# Single-residue variants of a minibinder against ribosomal protein L7ae

The target was the 50S ribosomal protein L7ae from Bacillota, a member of a family of RNA-binding proteins.

Target sequence: MHRLKTNSKVIGMKQTLKALENQDVKVLYVAKDAQSKVTIKAIELAKSQQIPVVYINTMVELGSVCDVEVKTATAALIK

The site on the target combined strand residues (K26, V27, Y29, V54, Y55, I56 and L77), helical residues (E61, L62, S64 and V65) and loop residues (K32, P52 and N57). It offered a largely hydrophobic surface interspersed with polar and charged groups.

Starting minibinder, 89 residues: MNADQMETILAVFDFYMVLVGVSPNPDDAFDSIMNFLATVEKEAGDIIRDIERAYLRARRRGASKRRKRRILKRGLRRLKRRFRRLLAQ

The predicted pose of the binder on its target:
């Protein structure tokens, strides 16, 4: 993480969609093993805003990177 | 590529540094990293090829997970140095 900036992230689909709708997202992180019906809106919003989409194989891994003990379908780095 | 884009790429490299450490199987992290690195071929294609060649050689030879993670972390550090240099120009 960049030491000169406040590192802000949101974790989970609800917070991620809210951040995307507010155009506050720098990077979208998506777990491949999440159901596509769950993640498709976030992916489409990110692509329409030309935001990079970074895929991780599993929700368990994404949760671990985010330092939470629950499966995580999406997370986002905030502006 | 502008400075904001380069800073965003550096943040993704930091994300991958954490992923390499927490992923139970470094092969999964390798796949995710290489998929992303396709988007920066122009800036870092040489480093990308070096990472790929070193990792696949190690996997073919039955290298430990620790060695596989070391290859990925070393490669990510090279990428971060490259992009920091680009940002400073």
């Amino acid at each position: 993480m960049h030491r000169l900036k406040t590192n802000s992230k949101v974790i989970g689909m609800k917070q991620t969609l809210k951040a995307l709708e507010n155009q506050d997202v720098k990077v979208l992180y998506v777990a491949k093993d999440a159901q596509s019906k769950v993640t498709i809106k976030a992916i489409e919003l990110a692509k329409s805003q030309q935001i990079p989409v970074v895929y991780i194989n599993t929700m368990v891994e994404l949760g671990s990177v985010c330092d939470v003990e629950v499966k995580t379908a999406t997370a986002a780095l905030i502006k | 590529m502008n400075a904001d884009q380069m800073e965003t790429i550096l943040a993704v490299f930091d994300f991958y540094m954490v992923l390499v450490g927490v992923s139970p199987n470094p092969d999964d992290a390798f796949d995710s990293i290489m998929n992303f690195l396709a988007t920066v071929e122009k800036e870092a294609g040489d480093i990308i090829r070096d990472i790929e060649r070193a990792y696949l050689r190690a996997r073919r030879r039955g290298a430990s997970k620790r060695r596989k993670r070391r290859i990925l972390k070393r490669g990510l550090r090279r990428l971060k140095r490259r992009f920091r240099r680009l940002l400073a120009q």

The binder met this site through its first two helices and the loop between them. Each candidate carried one change and was compared with the parent sequence, meaning the best design up to that point. All structures and outcomes described here were computed, and none was measured in an experiment.

## F36L

The F36L candidate was predicted to bind worse than the parent sequence. In the binder's second helix, F36 had rested against target V54, whereas leucine found no lasting partner. Binder L19 gained a contact with target I56, but this apparently did not make up for the lost packing.

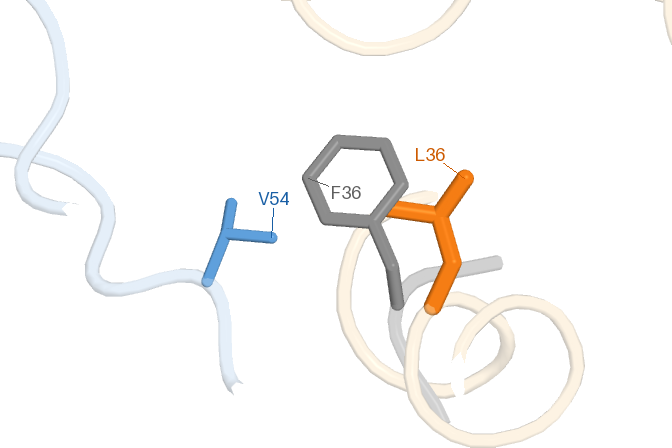
F36L beside target V54, with the old side chain in gray, the new one in orange and the target in blue. In every panel, a dashed line is a polar contact in that particular model; a bond that most other predictions lack is treated as absent in the text.

## L19V

L19V, in the first helix, was predicted to be harmless, though without benefit. Leucine had lain against target E61 and V65, and valine touched target I56 instead. Among other adjustments, binder P24 met target E61 and binder Y16 hydrogen-bonded to the backbone of target Y55, which may have compensated for the shorter side chain.

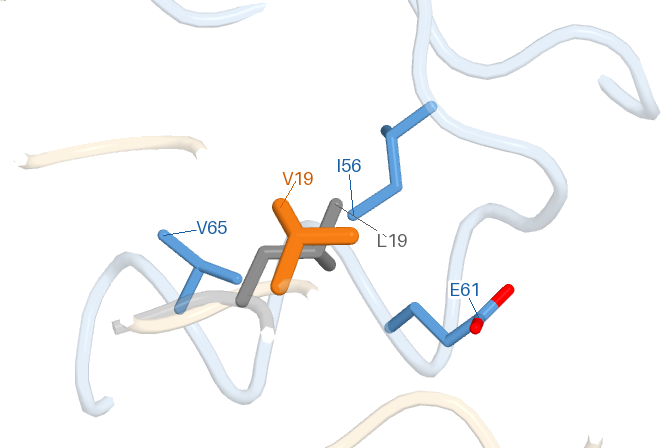
L19V with target I56, E61 and V65.

## S32G

Predicted binding was essentially unchanged by S32G. The second helix lost the serine's hydrogen bond to the backbone of target Y55, while binder F15, L19 and P24 gained contacts with target V54, I56 and E61, respectively. The bond was probably either minor or easily offset.

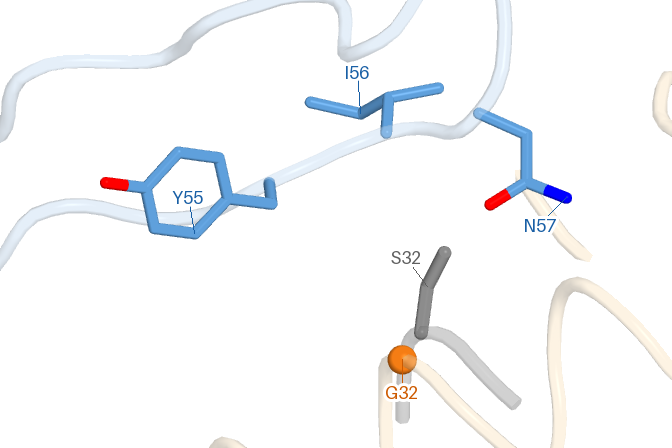
S32G near target Y55, I56 and N57.

## E7P

E7P produced a large predicted loss. Neither glutamate nor proline made a persistent contact with the target, so the contacts offered no explanation. Proline lacks the amide hydrogen needed for helical hydrogen bonding, and it plausibly distorted the first helix, which supplied much of the interface.

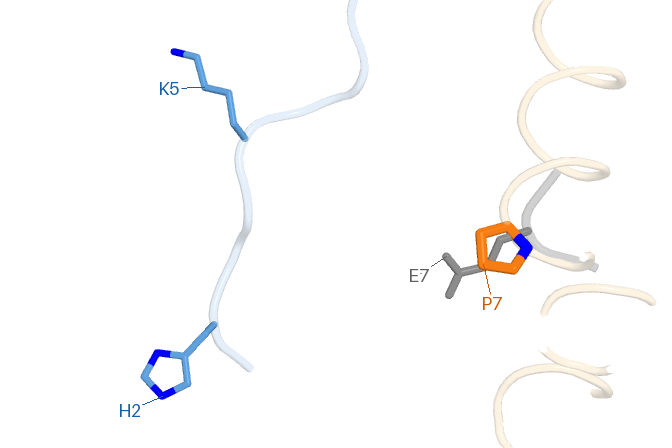
E7P with target H2 and K5.

## D28S

With D28S, the design was predicted to bind far better, and this candidate became the parent sequence. The aspartate, in the second helix, had hydrogen-bonded to target N57 but held its negative charge close to target E61. Serine kept a bond to N57 and formed another to E61. The likely reason for the gain was that a small, neutral hydrogen-bond donor turned a repulsion into a favorable pairing.

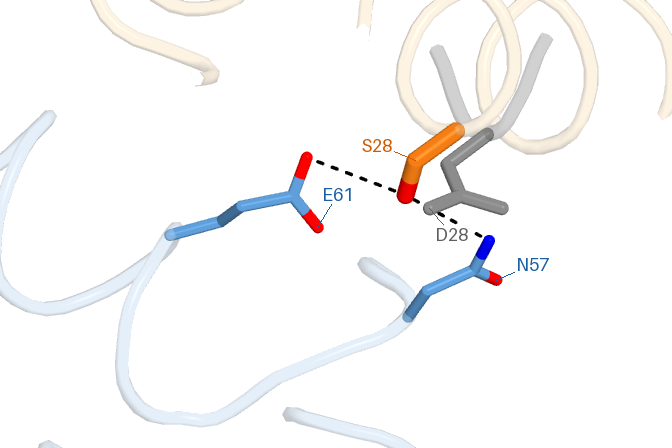
D28S alongside target N57 and E61.

## F15N

The F15N change was predicted to be harmful. From the first helix, F15 had nestled among target Y29, I56, L62 and V65, bridging strands and helix. Asparagine retained only Y29, to which it also hydrogen-bonded. That bond and new contacts elsewhere seemed a poor exchange for covering a hydrophobic patch.

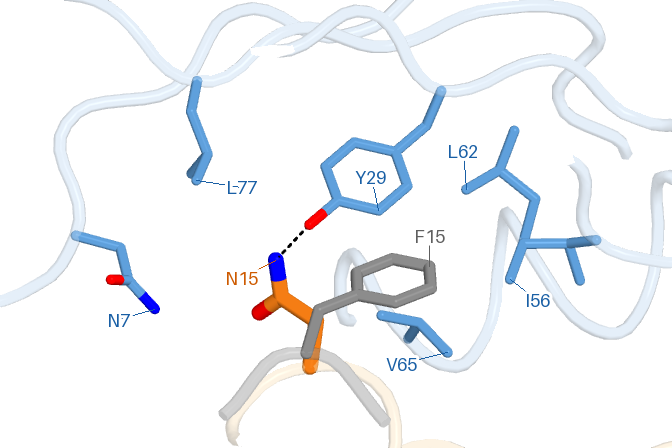
F15N among target N7, Y29, I56, L62, V65 and L77.

## F15G

The candidate carrying F15G was predicted to bind far worse. Glycine only grazed target Y29 and gave up I56, L62 and V65, while binder S23 lost its packing against target E61. Removing the side chain probably left a cavity at the interface, and glycine may also have loosened the helix.

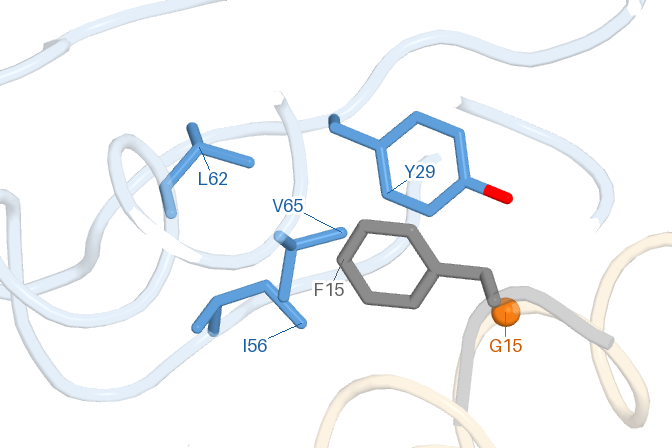
F15G with target Y29, I56, L62 and V65.

## F36I

F36I was predicted to be neutral. Isoleucine only brushed target V54, where phenylalanine had been in full contact, and binder T8 parted from target K26. An aromatic ring therefore did not appear essential here. The remaining touch on V54 might explain why isoleucine fared differently from leucine, but the two changes were made in different parent sequences.

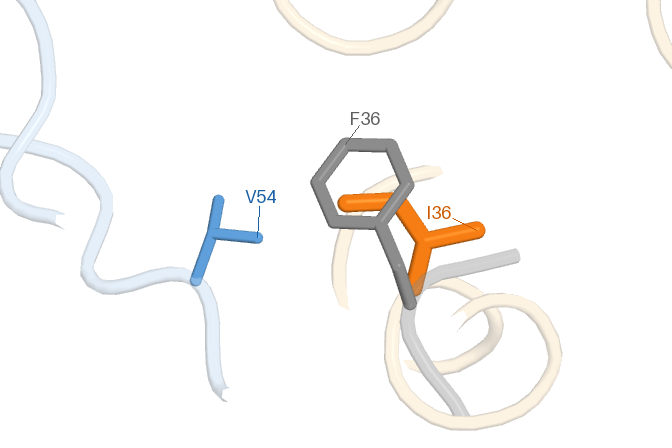
F36I next to target V54.

## N35G

Neither a gain nor a loss was predicted for N35G. This second-helix asparagine had made only glancing contact with target K32, and glycine made none that lasted. There was presumably little interaction to lose.

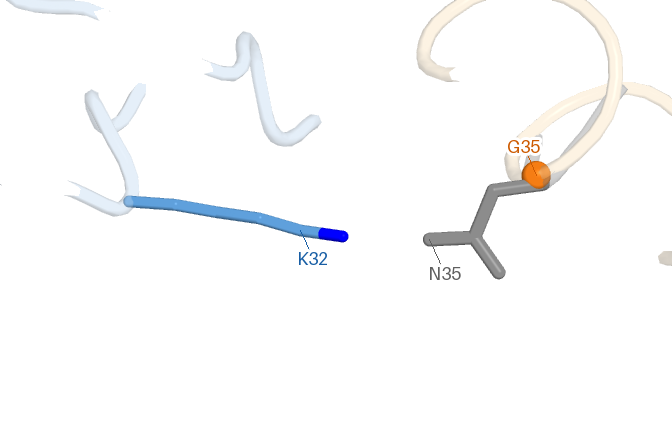
N35G and target K32.

## Y16F

Y16F brought a predicted gain and was carried forward with D28S in the new parent sequence. Both rings, projecting from the first helix, lay against target V54, and the only added contact was between binder S32 and target I56. Removing the hydroxyl may have avoided the cost of placing a polar group near a nonpolar surface, although the contacts did not establish this.

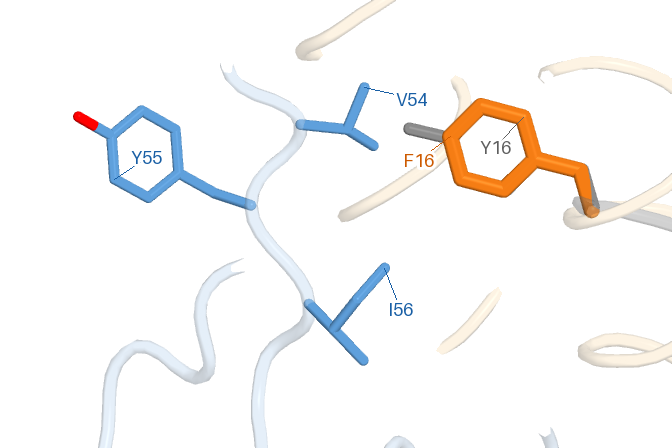
Y16F beside target V54, Y55 and I56.

## D31E

The D31E candidate was predicted to bind about as well as the parent sequence. Either acid could hydrogen-bond from the second helix to target N57, and binder S28 added a backbone hydrogen bond to the same residue. The extra methylene seemed to be accommodated without advantage.

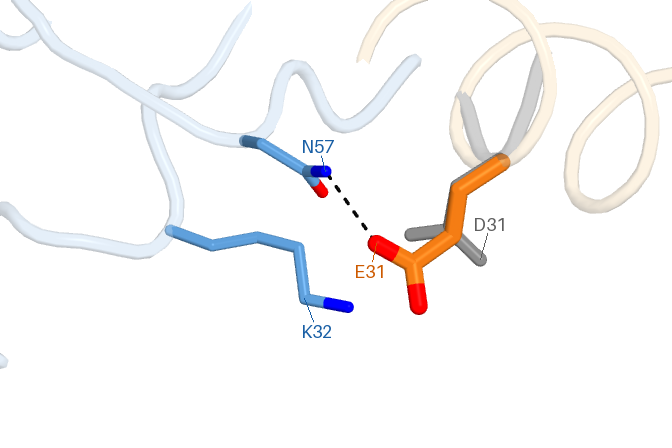
D31E with target K32 and N57.

## A11I

A11I made no appreciable difference to predicted binding. Alanine, in the first helix, had scarcely reached target Y29 and L77, whereas isoleucine pressed against target K26 and L77. Binder D4 also formed a salt bridge with target K26, but binder S32 lost its contact with target I56. These effects may have cancelled, or the added contacts may have been worth little.

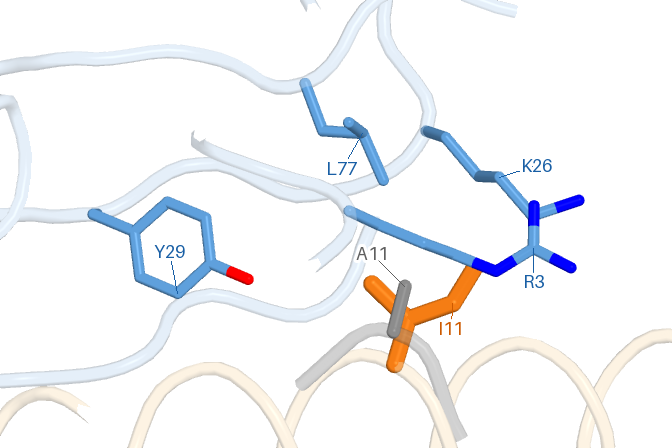
A11I among target R3, K26, Y29 and L77.

## L19G

A predicted loss followed from L19G. In the parent sequence, leucine spanned target I56, E61 and V65, of which glycine kept only a faint touch on V65. Binder F16 picked up a contact with target I56, evidently without restoring the balance. Given the earlier tolerance of valine, the position seemed to need some hydrophobic bulk, though not leucine specifically.

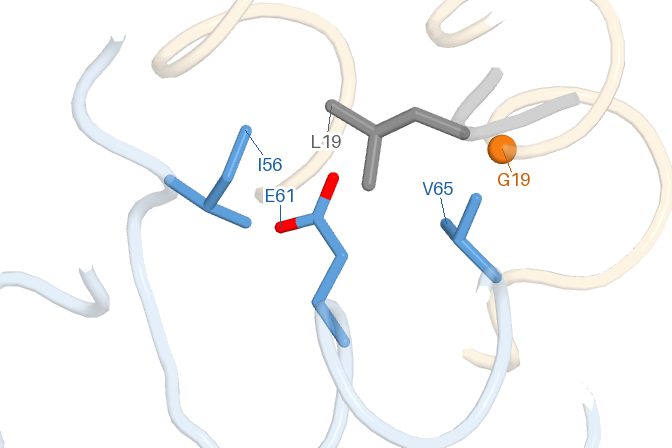
L19G near target I56, E61 and V65.

## F15Y

F15Y was predicted to weaken binding. Tyrosine met the same target residues as phenylalanine, namely Y29, I56, L62 and V65, and the only contact lost was between binder T8 and target K26. The contacts thus explained little. One possibility was that the hydroxyl was too polar or too bulky for this hydrophobic pocket.

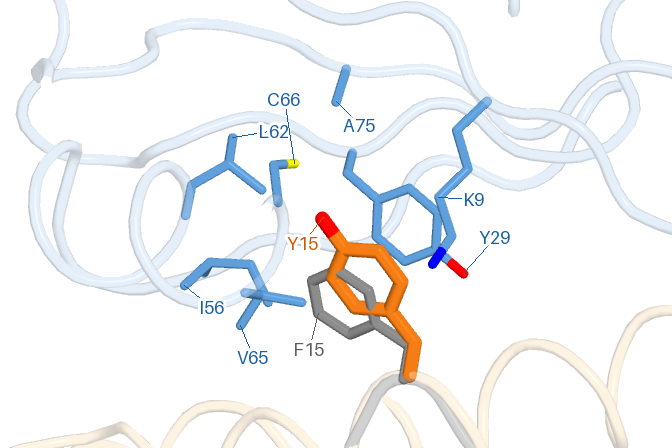
F15Y with target K9, Y29, I56, L62, V65, C66 and A75.

## F16L

The F16L change was predicted to be harmless. Leucine gave up the ring's contact with target V54 and only skimmed target I56. Since it nonetheless matched phenylalanine, the earlier gain at this position may have owed more to shedding the tyrosine hydroxyl than to aromatic packing.

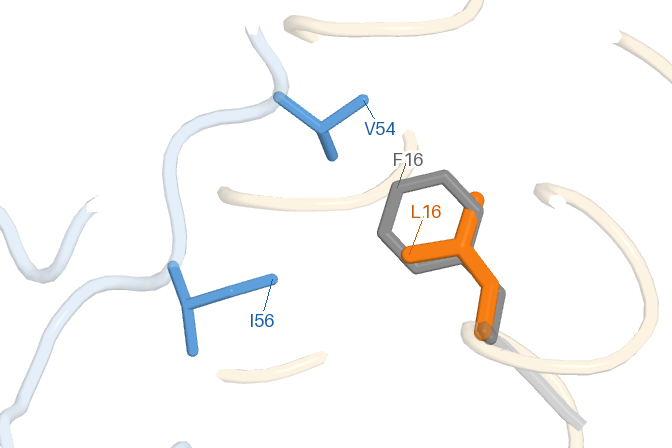
F16L alongside target V54 and I56.

## F15M

With F15M, predicted binding stayed level with the parent sequence. Methionine reached target Y29, I56 and V65, though not L62, and binder S32 gained a hydrogen bond to target N57. A large, flexible, nonpolar side chain could apparently stand in for phenylalanine where asparagine, glycine and tyrosine could not.

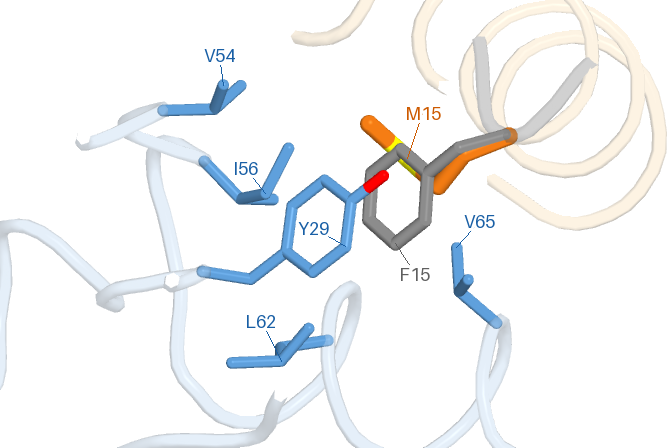
F15M among target Y29, V54, I56, L62 and V65.

## E7W

E7W had little predicted effect. Like glutamate, tryptophan formed no stable contact with the target, and binder T8 again lost touch with target K26. Tolerance of so different a side chain suggested that the harm from proline had come from its effect on the backbone rather than from the loss of charge.

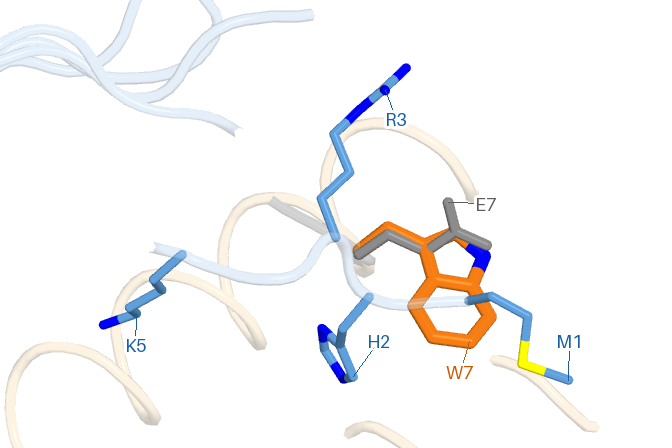
E7W with target M1, H2, R3 and K5.

## V18G

The V18G candidate was predicted to bind much like the parent sequence. Valine, in the first helix, had leaned on target V65, which glycine hardly reached. Binder F15, L19 and V22 also covered that residue, perhaps making this contact redundant.

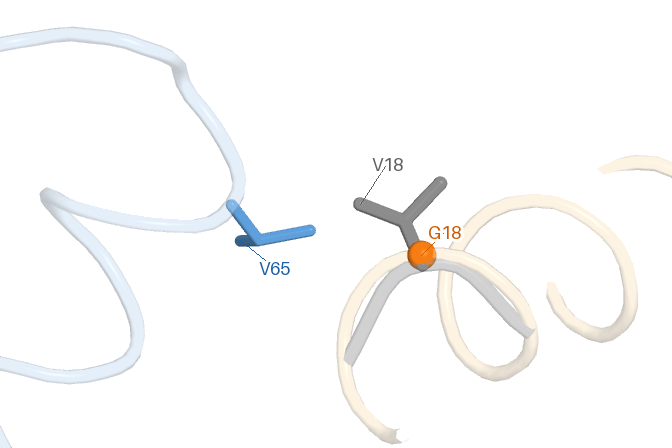
V18G next to target V65.

## The best design and the preferences of the site

The highest-ranked design was D28S/Y16F, with no other change carried forward. It was predicted to bind far better than the starting sequence, and its interface was modelled with confidence.

Final sequence: MNADQMETILAVFDFFMVLVGVSPNPDSAFDSIMNFLATVEKEAGDIIRDIERAYLRARRRGASKRRKRRILKRGLRRLKRRFRRLLAQ

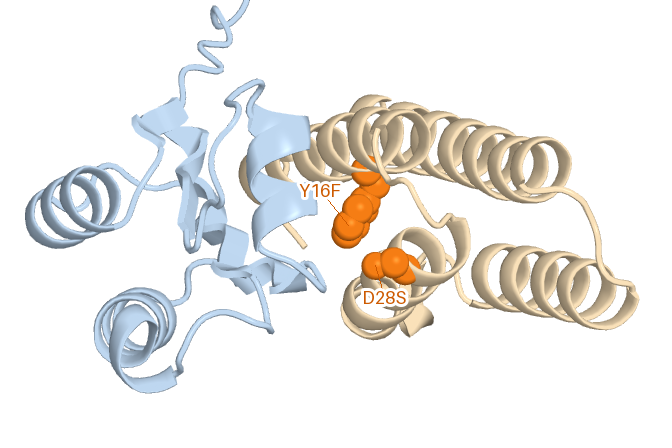
The whole final complex, with the target in pale blue, the binder in pale orange and the D28S/Y16F side chains as orange spheres.

The predictions favored a hydrophobic first helix anchored by binder position 15, where phenylalanine or methionine occupied the pocket formed by target Y29, I56, L62 and V65. Binder position 19 called for an aliphatic side chain near target I56 and V65, and position 16 for a nonpolar one, with phenylalanine and leucine comparable. In the binder's second helix, position 36 was served by phenylalanine or isoleucine near target V54. Binder T8, V12, V22 and S23 also made contacts, but were never varied.

At the polar part of the site, the predictions favored a small, uncharged hydrogen-bonding residue at binder position 28, where serine engaged both target N57 and E61. Binder positions 18, 32 and 35 each tolerated glycine, and larger side chains at 11 and 31 added no benefit.

The features to avoid in the binder, as modelled, were a negative charge at 28 beside target E61, a polar side chain at 15, glycine at 15 or 19, tyrosine at 16, leucine at 36, and proline within the first helix, even at position 7, which made no lasting contact with the target.